The target is a DUF1659 domain-containing protein from Tepidibacter.

Target sequence: MAVVKIPKESLIKLTFSLGLDEHGKEILRKKSLSHVKNDATDDNIYYVAKGISGLQQHTLMDVVRQDNSSLSE

Starting nanobody, numbered sequentially rather than by an antibody scheme: QVQLQESGGGLVQAGGSLRLSCAVSGSIDSSYYLGWYRQAPGKQREFVASISSKGGAYYRDSVKGRFTISRDNAKNTVYLQMNSLKPEDTAVYYCNAARYYGGYFDGDDEYWGQGTQVTVSS

Predicted starting complex, target first:
Amino acid sequence: MAVVKIPKESLIKLTFSLGLDEHGKEILRKKSLSHVKNDATDDNIYYVAKGISGLQQHTLMDVVRQDNSSLSE
Amino acid sequence: QVQLQESGGGLVQAGGSLRLSCAVSGSIDSSYYLGWYRQAPGKQREFVASISSKGGAYYRDSVKGRFTISRDNAKNTVYLQMNSLKPEDTAVYYCNAARYYGGYFDGDDEYWGQGTQVTVSS
């Protein structure tokens, strides 16, 4: 009868700036990283995001971690 | 299935011009912008220009006034006219179709071409 929480893989949403448009406004691009282990630490996730940003030389504007779980009996 | 095919790249002297074309096969709706990115060896891919289905165009600052993006909706083709080319414009140029909404390009709902090489000699 007890409800069980079963963690699922995490989804990471990254926002990058591609630079400024002709009006000085940031050109934004969003990208998801899927299949992230649910036990990955926030520090490791952020370090990976910074690594991706550095290799691509796009400015990292935001990192969002979305954790998911199912609930069942 | 949407496919993008670039053409028109090549070798050109500094100060010269090239016109890139990208043919789009398949169907994309009006929320997709067609655009161009470029990538030089050892560097990240960078935005060059993008154009909406209604003709609104956006440019990276360094190419504004030298490059013109246009699209022919009847031919389902986007063009990049590149004038006053500089050696720093040397890169592989990629055609892109990406959904734009909410103030951003959706990197999870986009299509890319295979690229065409542009080389500007000094």

Every structure and outcome here is a computed prediction, and no binding has been measured.

## Mutant 1: G56S

G56, in the binder's CDR2, has no steady contact with the target, so what does a serine change? The edit is predicted to be neutral, and the starting design remains the template. S56 finds no partner either, although binder Y59 gains a backbone hydrogen bond with target E22.

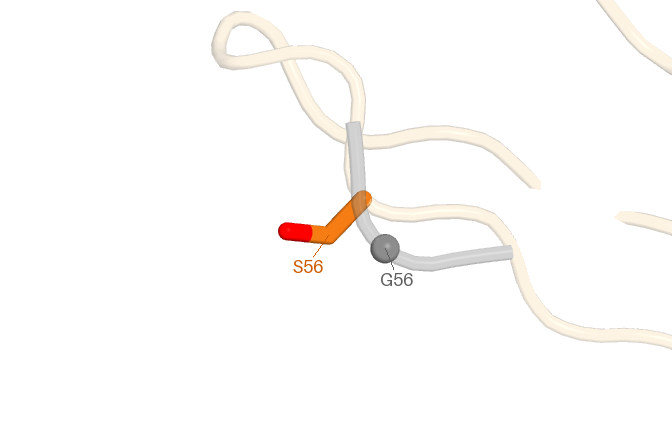
G56S has no target residue near enough to draw; close-ups show old side chains in gray, new ones in orange and target residues in blue. These views use one predicted model apiece and draw its polar contacts as dashes; only those that persist from model to model count as bonds in the text.

## Mutant 2: G107E

In CDR3, G107 hydrogen-bonds through its backbone to target K30 and K31. How does a glutamate fare beside these lysines? It ranks far worse, and the binder can no longer be placed reliably. Opposite charge alone is apparently not enough here.

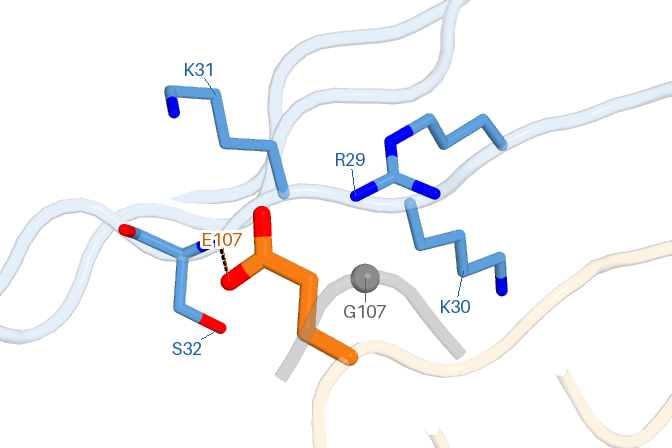
G107E with target R29, K30, K31 and S32.

## Mutant 3: Y104E

What if glutamate instead replaces CDR3's Y104, which rests against target L28 and K30? The predicted effect is strongly negative, with no dependable binding geometry. A charged group may be a poor match for the leucine and the hydrocarbon stem of the lysine.

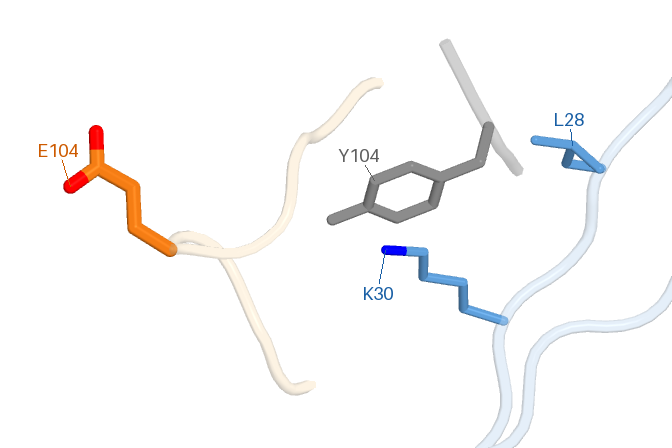
Y104E laid onto the template's pose, with target L28 and K30.

## Mutant 4: Y59K

Y59, in CDR2, only grazes target L20, D21 and E22. What does a lysine do there? This mutant ranks better and becomes the template. K59 forms a salt bridge and a backbone hydrogen bond with E22, in a target loop, while binder R60 settles against target G19. The charge pair probably helps hold this stretch of the binder in place.

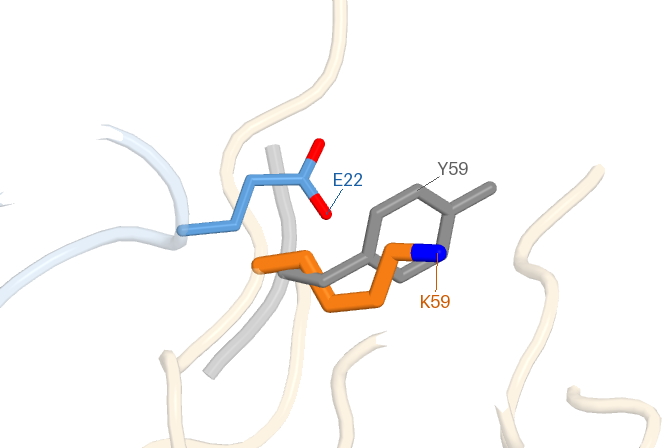
Y59K with target E22.

## Mutant 5: Y58F and G107W

CDR2's Y58 brushes target D21, and binder G107 meets target K30 and K31 through its backbone alone. What happens when they become phenylalanine and tryptophan, respectively? The pair is predicted to stabilize the complex, and both edits enter the template.

W107 keeps the backbone bond to K30 and lies against target F16, R29, K31 and Q56, spanning strand and helix residues. F58 only skims target D21 and I27, and binder D108 loses some contact with target K31 and S32. Burial of the broad indole ring is a plausible source of the gain, but this mutant cannot separate the two edits.

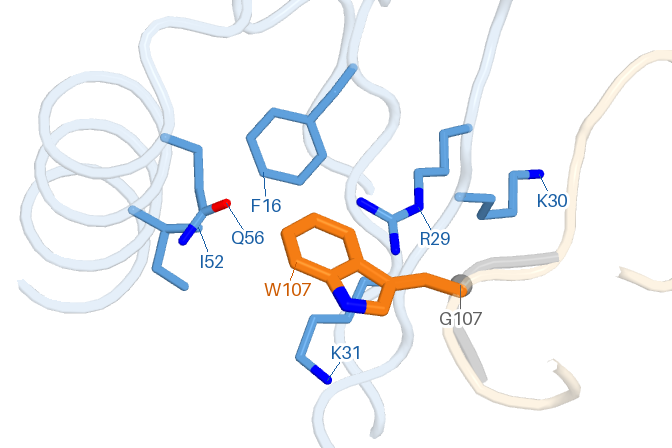
G107W with target F16, R29, K30, K31, I52 and Q56.

## Mutant 6: W107Y and E110F

Binder W107 now covers the patch around target F16, and CDR3's E110 forms a salt bridge with target R29. How do tyrosine at 107 and phenylalanine at 110 compare? Together they are predicted to be highly deleterious, leaving the binder's placement uncertain. The smaller ring, the missing negative charge or both could be responsible.

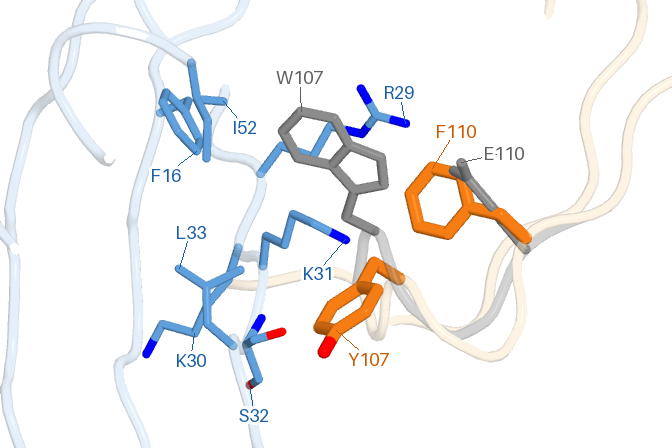
W107Y and E110F laid onto the template's pose, with target residues including F16, R29, K31 and I52.

## Mutant 7: Y104R

In the current template, binder Y104 touches target T15 as well as L28 and K30. What does arginine make of this site? It ranks far worse, and no reliable complex emerges. Repulsion from K30 may contribute, though the earlier glutamate suggests that neither charge suits this position.

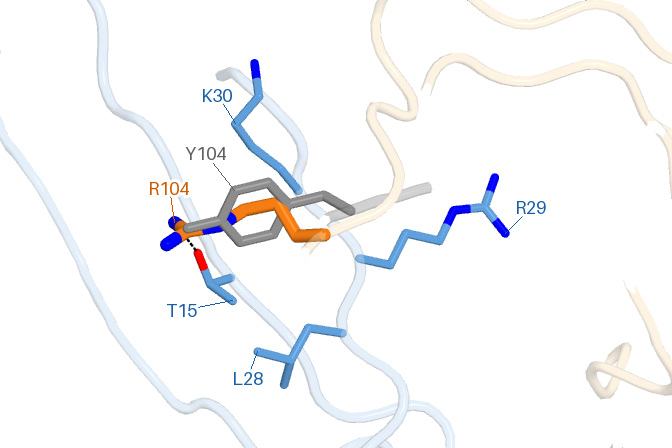
Y104R with target T15, L28, R29 and K30.

## Mutant 8: F105W

CDR3's F105 leans on target I27 and R29 while its backbone pairs with that of L28 and K30. What follows if its ring grows to tryptophan? The edit is predicted to destabilize the complex severely, and the binding geometry becomes uncertain. The extra bulk may push the paired backbones apart.

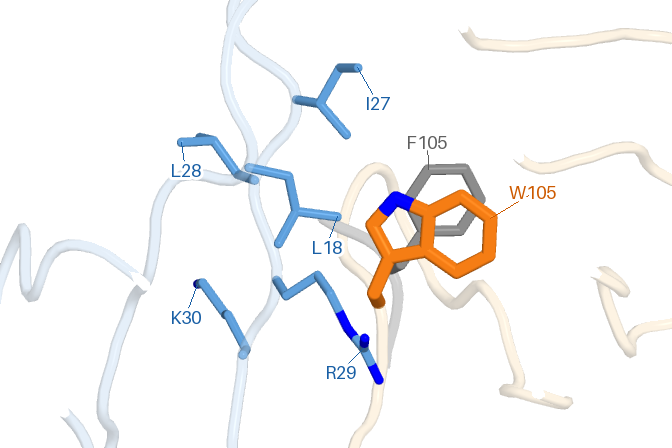
F105W with target L18, I27, L28, R29 and K30.

## Mutant 9: Y104L

How does an uncharged leucine do in place of binder Y104, against target T15, L28 and K30? The predicted effect is strongly negative, with no trustworthy arrangement of the two proteins. Charge cannot be the whole story at 104, and leucine's branched shape may fit poorly where a flat ring can lie.

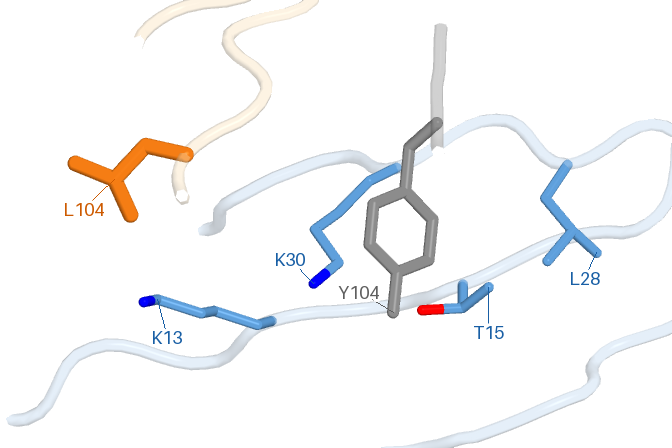
Y104L laid onto the template's pose, with target K13, T15, L28 and K30.

## Mutant 10: Y104A

What if binder Y104 is cut back to alanine, removing the ring that meets target T15, L28 and K30? The edit is predicted to be beneficial and joins the template. A104 nestles against target L28, R29 and K30. Binder Y101 gains packing and a hydrogen bond with K30, and binder F58 now rests on target I27. A methyl group may let the surrounding residues approach more closely than the larger side chains allow.

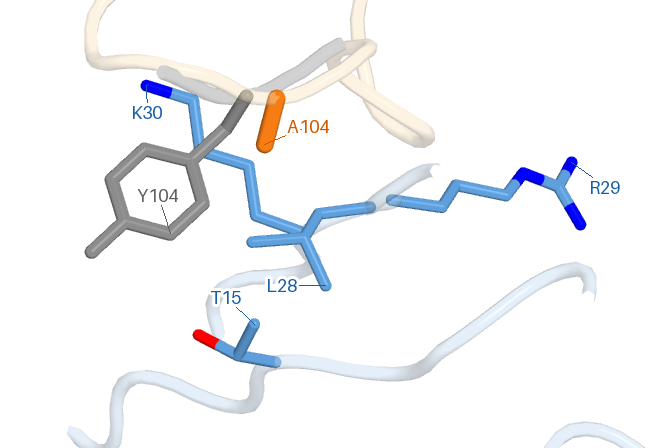
Y104A with target T15, L28, R29 and K30.

## Mutant 11: A104F

With binder A104 against target L28, R29 and K30, what does phenylalanine, a ring without tyrosine's hydroxyl, bring? The mutant ranks worse, so alanine stays. F104 touches target T15, L28 and K30 just as tyrosine does, and the contacts newly made by binder F58 and Y101 disappear. This supports the idea that a flat ring fits here, but at its neighbors' expense.

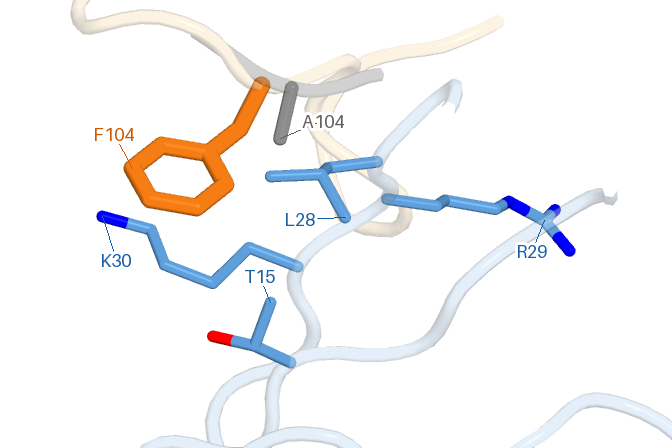
A104F with target T15, L28, R29 and K30.

## Mutant 12: F105Y and D106P

Binder F105 lies along the target strand from I27 to K30, while its neighbor D106 hardly reaches K30. What comes of tyrosine at 105 with proline at 106? The combination ranks far worse and yields no dependable placement. The hydroxyl may be awkward to bury, or proline may distort the backbone pairing, and the two effects cannot be told apart.

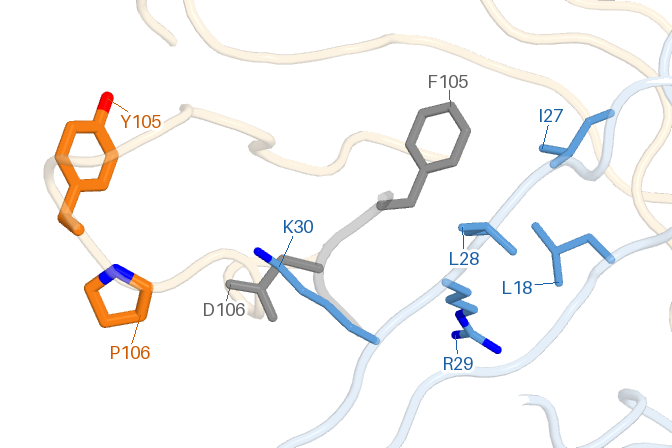
F105Y and D106P laid onto the template's pose, with target L18, I27, L28, R29 and K30.

## Mutant 13: D106W

Given that binder D106 makes only glancing contact with target K30, what does a tryptophan do in its place? It is predicted to be highly deleterious. W106 does lie against target K30 and K31, and framework residues Y37 and Q44 gain contacts with target L18 and Q57, respectively. However, binder Y101 lets go of K30, and binder F58 of target I27. The new ring may be displacing more useful interactions.

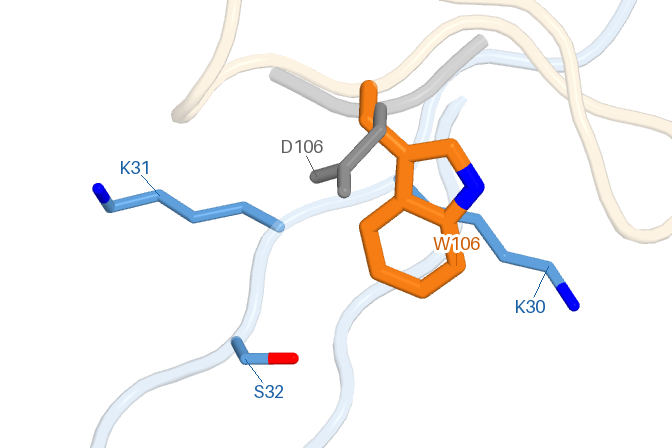
D106W with target K30, K31 and S32.

## Mutant 14: K59Y

Binder K59 holds target E22 through packing, a backbone hydrogen bond and a salt bridge. With the other edits in place, how does the original tyrosine compare? The reversal ranks far worse. Y59 still touches and hydrogen-bonds to E22, but the salt bridge is gone, and binder R60 and D61 lose contacts around target G19 and L20. Although binder Y37 picks up target L18, the result again points to the charge pair as an anchor for this segment.

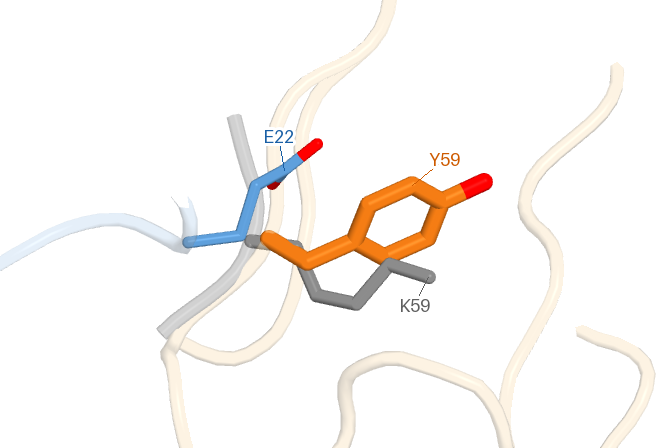
K59Y with target E22.

## Mutant 15: Y101V

CDR3's Y101 rests on target K30 and hydrogen-bonds to it through the backbone. What changes with valine? The ranking is about the same, and the template keeps its tyrosine. V101 scarcely reaches K30, so these contacts seem dispensable, and their coming and going probably does not by itself explain the outcomes at 104 and 106.

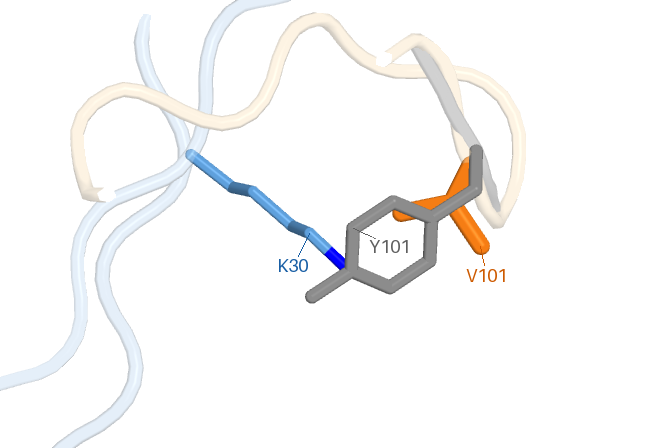
Y101V with target K30.

## Mutant 16: F105R

How does arginine fare in place of binder F105, whose ring sits against target I27 and R29? The predicted effect is strongly negative, and the binder has no reliable position. Arginine likely gives up nonpolar packing while bringing a positive charge next to R29.

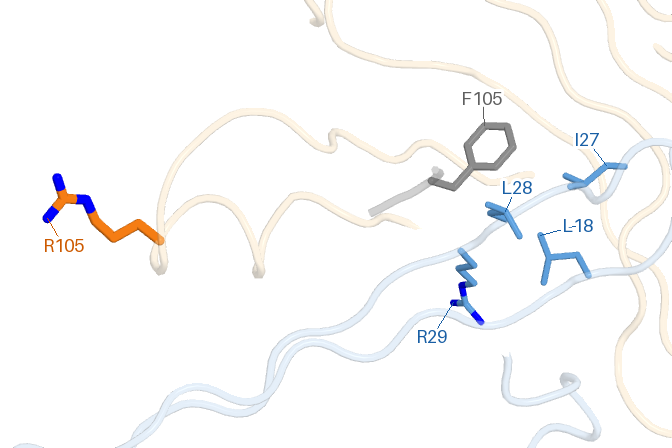
F105R laid onto the template's pose, with target L18, I27, L28 and R29.

## Mutant 17: W107Y

Binder W107 now contacts target F16, R29, K31, I52, Q56 and H58. What does tyrosine do here when binder E110 is left alone? It is predicted to destabilize the complex greatly. Y107 retains R29, K31 and the backbone bond to target K30, but no longer reaches F16, I52, Q56 or H58, and binder F58 slips off target I27. New hydrogen bonds from binder Y37 and Q44 to target R29 and Q57 do not compensate. The larger indole seems to supply the reach from strand to helix.

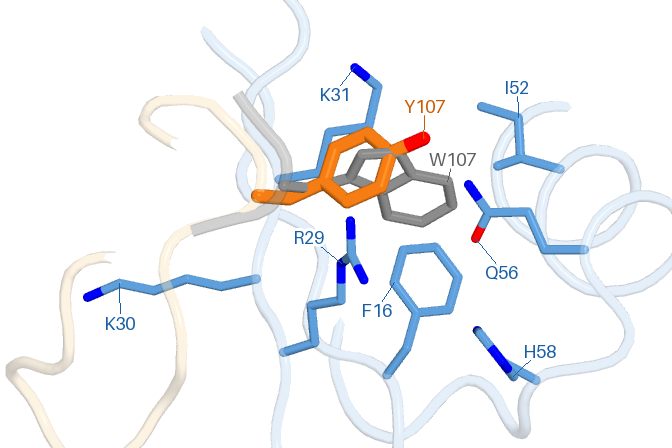
W107Y with target F16, R29, K30, K31, I52, Q56 and H58.

## What the target asks of a binder

The best design carries Y58F, Y59K, Y104A and G107W. It ranks far better than the starting nanobody, and its interface is predicted with confidence.

Its sequence: QVQLQESGGGLVQAGGSLRLSCAVSGSIDSSYYLGWYRQAPGKQREFVASISSKGGAFKRDSVKGRFTISRDNAKNTVYLQMNSLKPEDTAVYYCNAARYYGGAFDWDDEYWGQGTQVTVSS

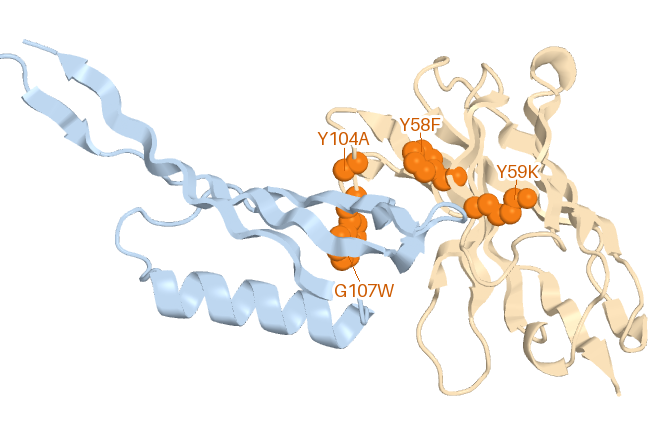
The whole final complex, with the target in pale blue, the binder in pale orange and side chains that differ from the start as orange spheres.

The predictions favor a CDR3 whose backbone pairs with the target strand at L28 and K30. Along that stretch of the binder, they prefer a small alanine at 104, phenylalanine at 105 against target I27 and R29, and tryptophan at 107 reaching target F16 and the helix at I52 and Q56. They also favor lysine at binder position 59, opposite target E22. Binder D108 and E110 form salt bridges with target K31 and R29, though neither is tested alone, nor is Y58F.

The predictions disfavor a charged residue or leucine at binder position 104, tryptophan or arginine at 105, tryptophan at 106, glutamate or tyrosine at 107, and a return to tyrosine at 59. Binder positions 56 and 101 each tolerate the one edit tried there.